A surface that mixes exposed hydrocarbon with charged groups poses a double problem for a binder: it must cover the nonpolar patches without leaving nearby charges stripped of both water and partners. Such a site, on a nucleotidyltransferase domain-containing protein from Thermoprotei, was the target of a 94-residue helical minibinder. Every structure and binding outcome described here was predicted by computation, not measured.

Target sequence: MERIAEERREMRERVIREVKVFAKSLREVLGSITVVLVGSYARGDFNEWSDIDLLIIVAEADPNPLKRYDKILDLLVKYSLPIEPIIVTKGEFLKGLKKKNPLFMEAIKLGVILCDDLKLLTTDHSRMLYTNGTNTCHKRSVYYNEQ

Starting binder: SRREKIRRLLERAERAYEEEVERSEREGTDIDYDFLLADAARLIRLLEAYRRALRAEGRPDPELDERYERLLERYDELLEERERAEEEEERRRR

Computed backbone of the complex, before any changes:
Amino acid sequence: MERIAEERREMRERVIREVKVFAKSLREVLGSITVVLVGSYARGDFNEWSDIDLLIIVAEADPNPLKRYDKILDLLVKYSLPIEPIIVTKGEFLKGLKKKNPLFMEAIKLGVILCDDLKLLTTDHSRMLYTNGTNTCHKRSVYYNEQ
Amino acid sequence: SRREKIRRLLERAERAYEEEVERSEREGTDIDYDFLLADAARLIRLLEAYRRALRAEGRPDPELDERYERLLERYDELLEERERAEEEEERRRR
């Protein structure tokens, strides 16, 4: 029991370290971005078959998403971990939050922030916007764990 | 191999897209077309890469080609649905 829990913590930490490297490569290709680990690795209920879900937020992009993946497909194929990237614009992210998109809500509540060049998740102002001005201390940020 | 890595990514992307389609149908709430299109776009690009790899090896797959064409048609429909949904939302806000 204790040994298994420690092994899971170590595996999660290793995945986080490796996806931070991937996020750095993404920044070199895409410029300023926000990258958040979501899904089972963010929640902690992953297993060895789980995908590594990354939410990638860019400031602007073609409204037709097909063009967004051209820049990163070779990087994704080259990388050894099973990374599942989703690329949206800042506007699409904010609109999806209003629609209660489950993945975007999870990103706010439990997401592991890998970088936040767009300043969407790590400022007091941005958190107030997402809570409709009701700023409480129920912050679920794991940002300190990643520093 | 590169083809094998693409195949694995493709299988995962297909599962993710199918799950998102099922979720949107089950919940019956406001559909997040931007997210659904992002899933579909990733799947389309991986299908294109895999089809190219198979053809380069002399192993075209007609069933895969049909799935790809059907997904492209569905993608175009989703783009139109998003546009209509955005226009309807704009009218309600006035």
């Amino acid at each position: 029991m204790e040994r298994i829990a420690e092994e899971r913590r170590e595996m999660r930490e290793r995945v986080i370290r490796e996806v931070k490297v991937f996020a750095k490569s993404l920044r070199e290709v895409l410029g300023s971005i926000t990258v958040v680990l979501v899904g089972s690795y963010a929640r902690g209920d992953f297993n060895e078959w789980s995908d590594i879900d990354l939410l990638i937020i860019v400031a602007e992009a073609d409204p037709n998403p097909l063009k967004r993946y051209d820049k990163i497909l070779d990087l994704l194929v080259k990388y050894s971990l099973p990374i599942e990237p989703i690329i949206v614009t800042k506007g699409e992210f904010l609109k999806g939050l209003k629609k209660k998109n489950p993945l975007f809500m999870e990103a706010i509540k439990l997401g592991v922030i890998l970088c936040d060049d767009l300043k969407l998740l790590t400022t007091d102002h941005s958190r107030m916007l997402y809570t409709n001005g009701t700023n409480t201390c129920h912050k679920r940020s794991v940002y300190y764990n990643e520093q | 191999s590169r083809r094998e890595k693409i195949r694995r990514l493709l299988e995962r992307a297909e599962r993710a897209y199918e799950e998102e389609v099922e979720r949107s149908e089950r919940e019956g709430t406001d559909i997040d077309y931007d997210f659904l299109l992002a899933d579909a776009a990733r799947l389309i690009r991986l299908l294109e890469a895999y089809r190219r790899a198979l053809r380069a090896e002399g192993r075209p797959d007609p069933e895969l080609d049909e799935r790809y064409e059907r997904l492209l048609e569905r993608y175009d429909e989703l783009l139109e649905e998003r546009e209509r949904a955005e226009e309807e939302e704009e009218r309600r806000r006035r």

The binder's first helix lay against target L76 and V77. Its second crossed target P65, L66, Y69, L73 and I86, near the acidic D70, E84 and E92, and its third hydrogen-bonded around target P63 and N64. Each design made substitutions in the current lead, initially this starting binder, and was compared with it.

## Design 1: R23F + A41W

After R23F + A41W, the binder was predicted to hold the target far more loosely than the current lead. Binder R23 had touched target P102, while A41 nestled against target P65, L66 and Y69. No reliable placement emerged for the variant. Tryptophan plausibly overfilled the alanine's space, although R23F may have contributed.

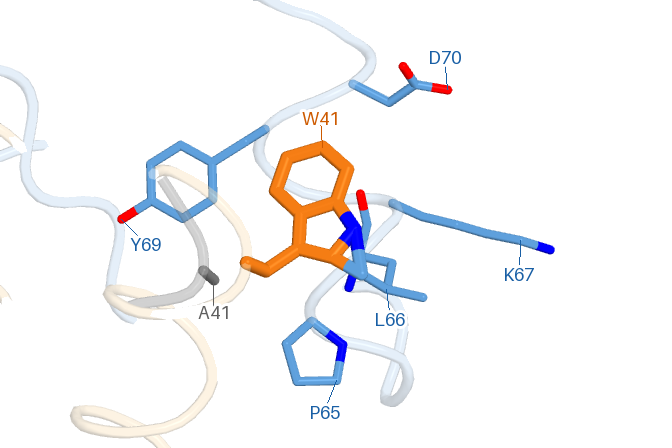
A41W near target P65, L66 and Y69, with the old side chain gray, the new one orange and target residues blue. Each close-up shows one of several predicted models, with close polar atoms joined by dashes; the text follows the consensus of the predictions, so the two can differ.

## Design 2: K5L + A41L

Modelling indicated that K5L + A41L greatly weakened the interface. Binder K5 had touched target V77 and hydrogen-bonded to the backbone of target K78, a bond leucine's side chain cannot make. Again the binding arrangement was uncertain. Enlargement of A41 was common to both designs, suggesting crowding without proving it.

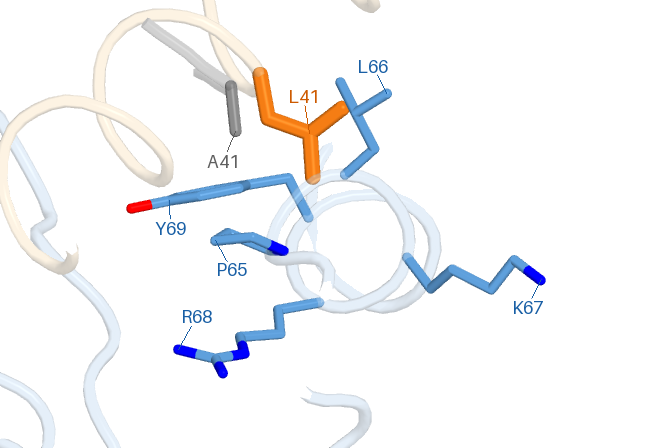
A41L near target P65, L66 and Y69, with the variant laid onto the earlier design's pose.

## Design 3: R42E + E86F

R42E + E86F was a probable impairment to binding. Binder R42 had formed a salt bridge with target E84 and a hydrogen bond to the backbone of target P85. Glutamate lost both and set its negative charge beside E84. Binder F86 gave up a salt bridge to target K95 for a glancing contact. Either change could have been costly.

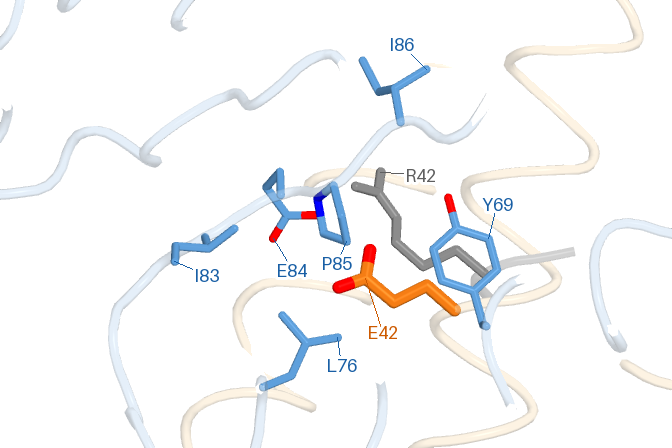
R42E beside target Y69, E84 and P85.

## Design 4: D34Y + I44V

The pair D34Y + I44V helped predicted binding and gave a new lead. Binder D34 had paired with target K95 but sat near the like-charged target E92. Tyrosine removed that repulsion, hydrogen-bonded to the E92 backbone and reached target F104. Binder V44, like the isoleucine, touched target L66. The larger contact change was at 34, but the substitutions were not separated.

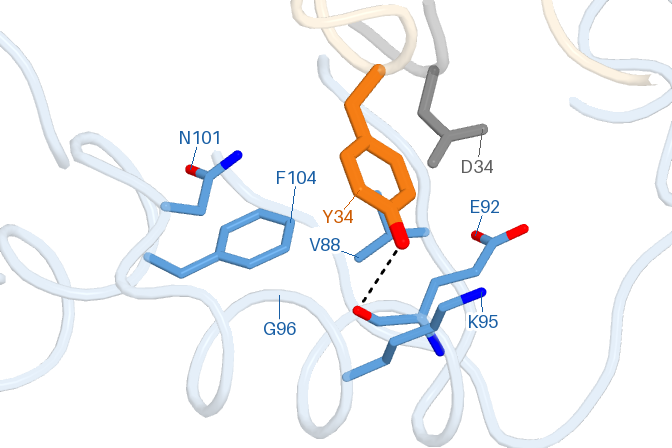
D34Y among target E92, K95 and F104, with the old binder laid onto the new pose.

## Design 5: A16V + A38L

When A16V + A38L was introduced, predicted binding declined. Binder V16 brought hydrocarbon against the charged target E84, which alanine had only grazed. Binder L38 met target P65, whereas A38 had rested on target I86. Binder Y34 lost target F104 and binder R82 lost its bond to the target P63 backbone, suggesting that added bulk disturbed the fit.

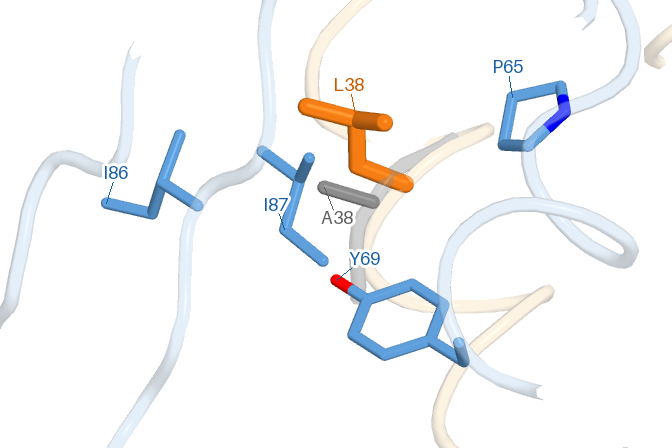
A38L among target P65, Y69 and I86.

## Design 6: A49R

With A49R, the modelled grip was looser than the current lead's. Arginine improved on alanine's marginal contact with target L73 and added a salt bridge to target D74, while binder R12 lost a hydrogen bond to the target W49 backbone. These contacts did not clearly explain the decline; an exposed salt bridge may repay little of its cost in lost hydration.

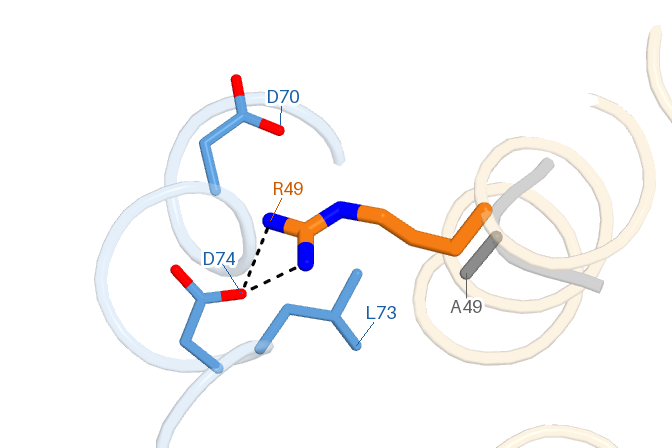
A49R near target D70, L73 and D74.

## Design 7: L79M

The model left the interface about as strong after L79M. Binder L79 had skimmed target N64 and P65, and methionine settled against N64. Extra contact with a polar residue apparently offered little, and the lead was unchanged.

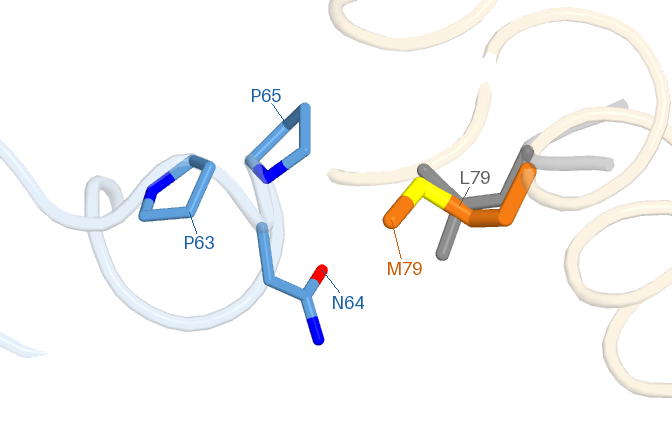
L79M beside target P63, N64 and P65.

## Design 8: R42M

R42M was a probable improvement and became the current lead. Methionine surrendered the arginine's salt bridge to target E84 but kept contact with target P85. The ion pair was therefore dispensable in the model. A slimmer, flexible chain may have fitted better here than arginine's broad, strongly hydrated tip.

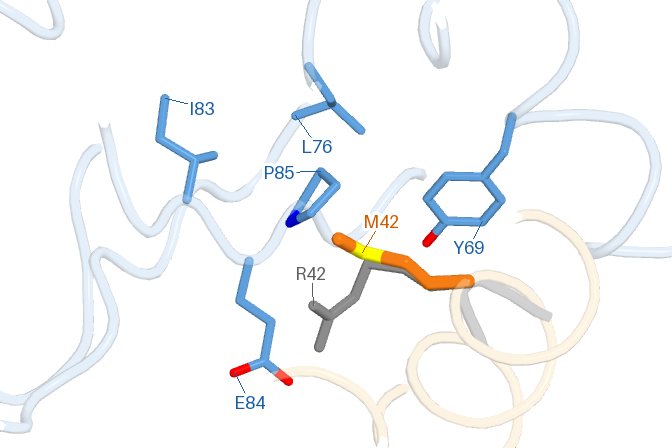
R42M beside target Y69, E84 and P85.

## Design 9: A38L + V44I

The combination A38L + V44I hurt predicted binding. Binder L38 retained target I86 and added target Y69, while binder I44 stayed on target L66. However, binder Y34 shifted away from target E92 and F104, and binder D32 lost its hydrogen bond to target N101. Both designs containing L38 had disturbed Y34, consistent with limited room at 38.

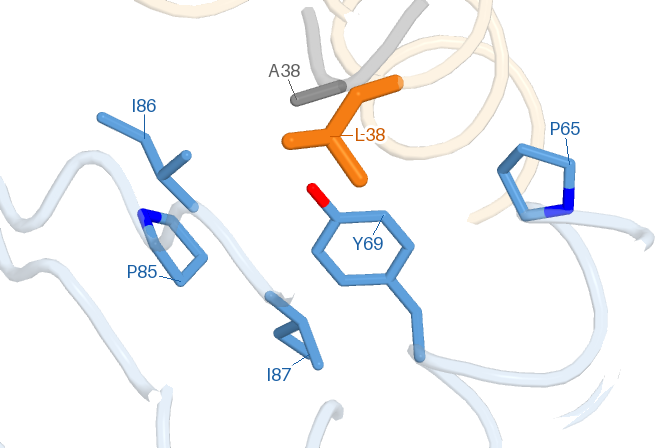
A38L among target P65, Y69 and I86.

## Design 10: A16T + L72M

On introducing A16T + L72M, predicted binding held steady. Binder T16 gained a hydrogen bond to target D51, and binder M72 reached target L66, where leucine had made no lasting contact. Losses elsewhere, including the salt bridge from binder R15 to D51, may have cancelled these gains. Neither substitution was kept.

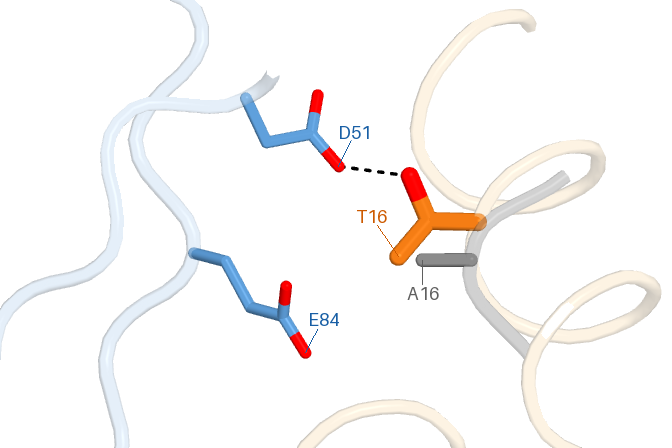
A16T near target D51 and E84.

## Design 11: Y34D + V44I

After Y34D + V44I, the binder was expected to hold far more loosely than the current lead. Aspartate made no persistent contact in place of tyrosine's interactions with target E92 and F104. Binder I44 still touched target L66, but binder L37 lost target P65. This reversal of Design 4 supported that pair without dividing the credit.

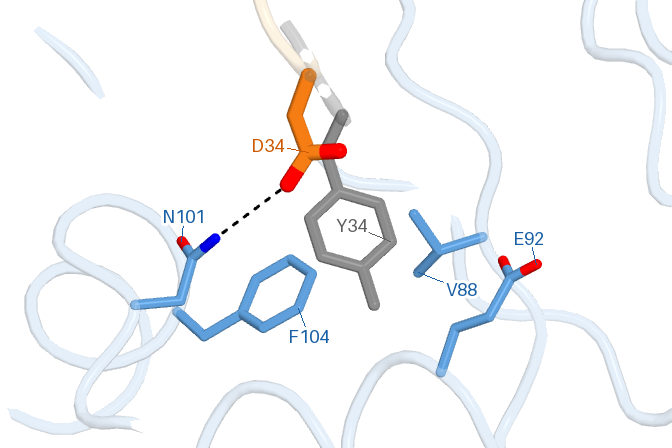
Y34D near target V88, E92 and F104.

## Design 12: D39H

Modelling suggested that D39H left the interface's strength intact. Histidine replaced an unfavorable approach to the like-charged target E84 with direct contact. Binder F35 gained target N101 and F104, but binder A38 lost target I86 and binder Y34 lost its bond to the target E92 backbone. The exchange seemed even, and D39 stayed.

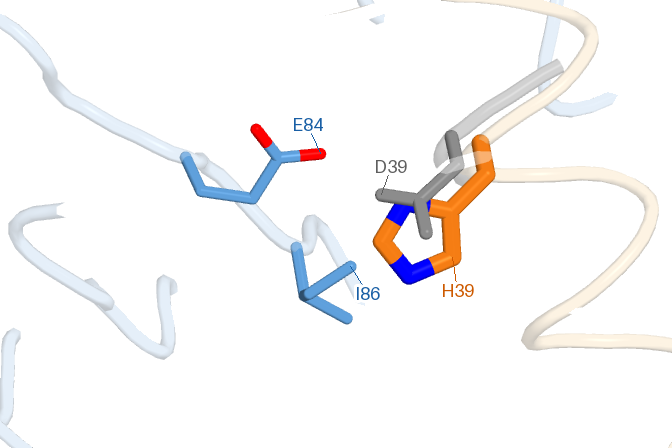
D39H beside target E84 and I86.

## Design 13: L9M + A41G

L9M + A41G was a probable setback for binding. Binder M9 kept the leucine's contacts with target L76 and V77. Binder G41, however, lost target P65 and only brushed target L66 and Y69. Removing the methyl group plausibly left a gap and loosened the helix, though L9M could not be excluded as a cause.

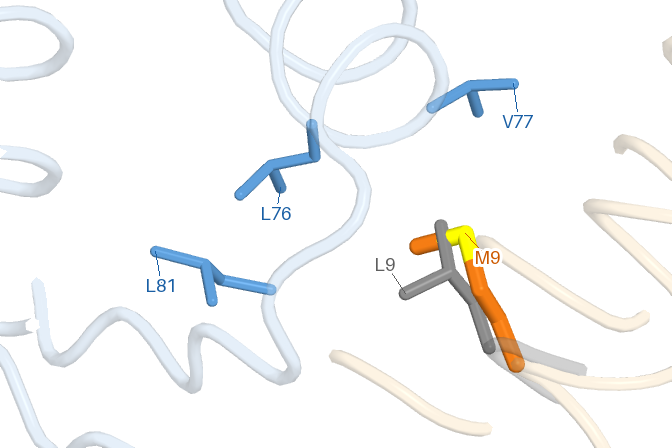
L9M against target L76, V77 and L81.

## Design 14: M42K + R45L

Together, M42K + R45L helped predicted binding and supplied the next lead. Binder K42 kept target P85, bonded to its backbone, touched target Y69 and restored the salt bridge to target E84. Lysine offered a slender chain, like methionine, with a complementary charge.

Binder L45 gave up arginine's salt bridge to target D70 and hydrogen bond to the target L66 backbone, and lay against target L66, Y69, D70 and L73, a largely nonpolar patch. Binder Y34 traded its bond to the target E92 backbone for bonds to target Y69 and the I87 backbone. Neither substitution was tested alone.

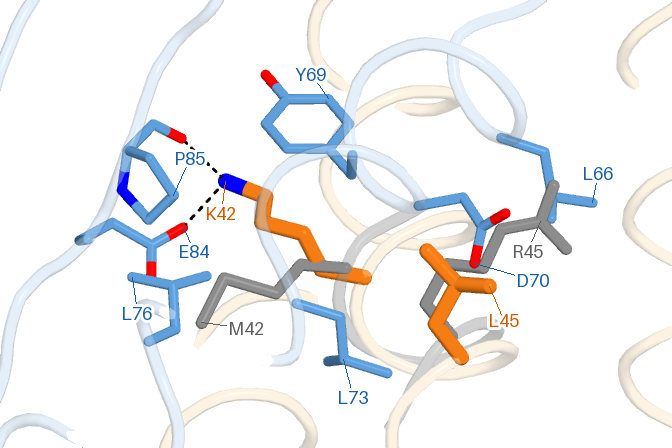
M42K + R45L among target L66, Y69, D70, L73, E84 and P85.

## Design 15: D39H + L47I

When D39H + L47I entered the current lead, predicted binding stayed level. Binder H39 hydrogen-bonded to target E84 where aspartate had faced a like charge, and binder position 47 remained out of contact. Relieving this repulsion again brought no evident benefit, and the pair was dropped.

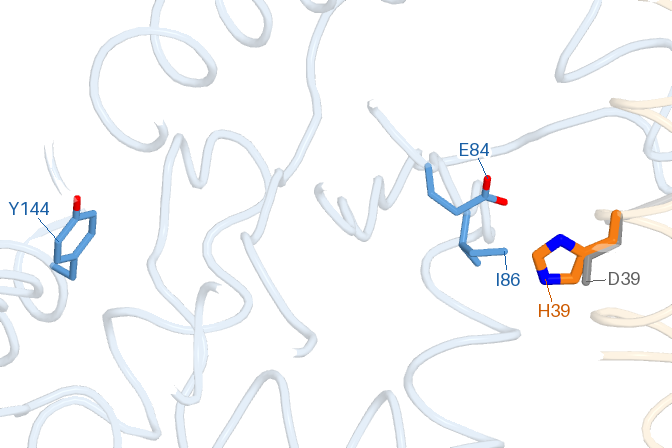
D39H near target E84, I86 and Y144.

## Design 16: E20Q + R26N

With E20Q + R26N, the modelled hold was about as tight as the current lead's. Neither binder position engaged the target consistently, before or after, which probably explained the indifference, although binder F35 lost target L103. The lead stood.

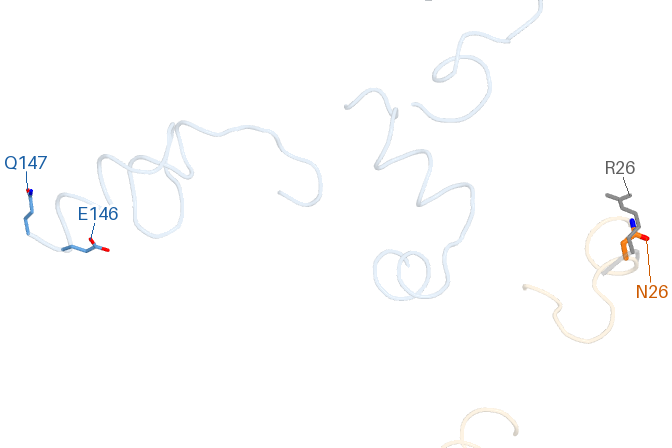
R26N with target E146 and Q147.

## Design 17: Y34D

The model showed little change in binding after Y34D, which was not adopted. Tyrosine had touched target P65 and V88 and bonded to target Y69 and the I87 backbone. Aspartate kept none of this, and binder F35 lost target I86 and F104. The contacts did not explain this tolerance. The contrast with Design 11 could reflect the retained V44 or support from K42 and L45.

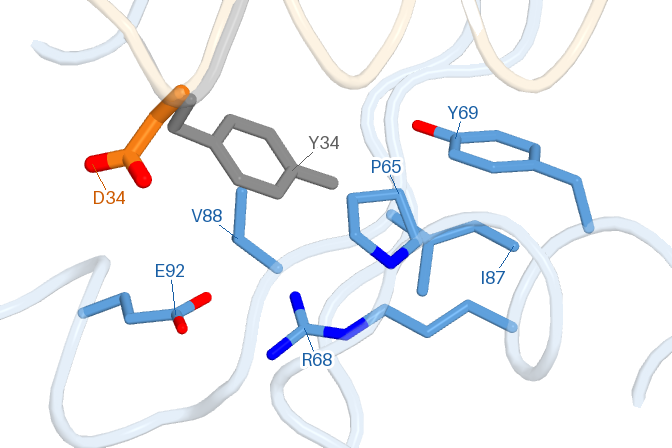
Y34D near target P65, Y69, I87 and V88.

## The resulting binder

Design 14 was the best overall, carrying D34Y + R42K + I44V + R45L relative to the start. Its interface was modelled with confidence, and its predicted binding was far better than the starting binder's.

Final binder: SRREKIRRLLERAERAYEEEVERSEREGTDIDYYFLLADAAKLVLLLEAYRRALRAEGRPDPELDERYERLLERYDELLEERERAEEEEERRRR

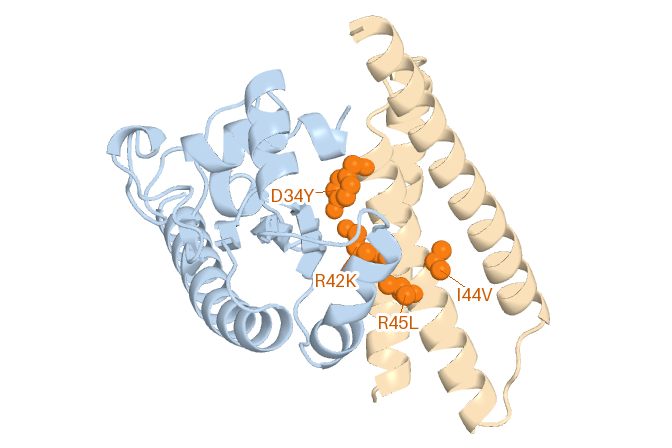
The final complex, with the target pale blue, the binder pale orange and side chains that differ from the start as orange spheres.

The predictions favored an interface centered on the binder's second helix: a slender, flexible side chain at 42, lysine or methionine, against target P85, and nonpolar V44, L45 and L46 along target L66, Y69 and L73. Alanine was preferred at 38 and 41, although alternatives were tried only in pairs. Binder F35 covered target I86, L103 and F104; the neighboring Y34 made extensive contacts but proved replaceable in the final setting. Binder I6 and L9 against target V77, and Y75 and R82 bonding near target N64 and P63, flanked this center but were not tested alone.

The predictions argued against bulk at binder 38 or 41, glycine at 41, arginine at 49 and, tentatively, an acid at 42 facing target E84. They favored a close fit along the central helix over additional contacts or salt bridges at its margins.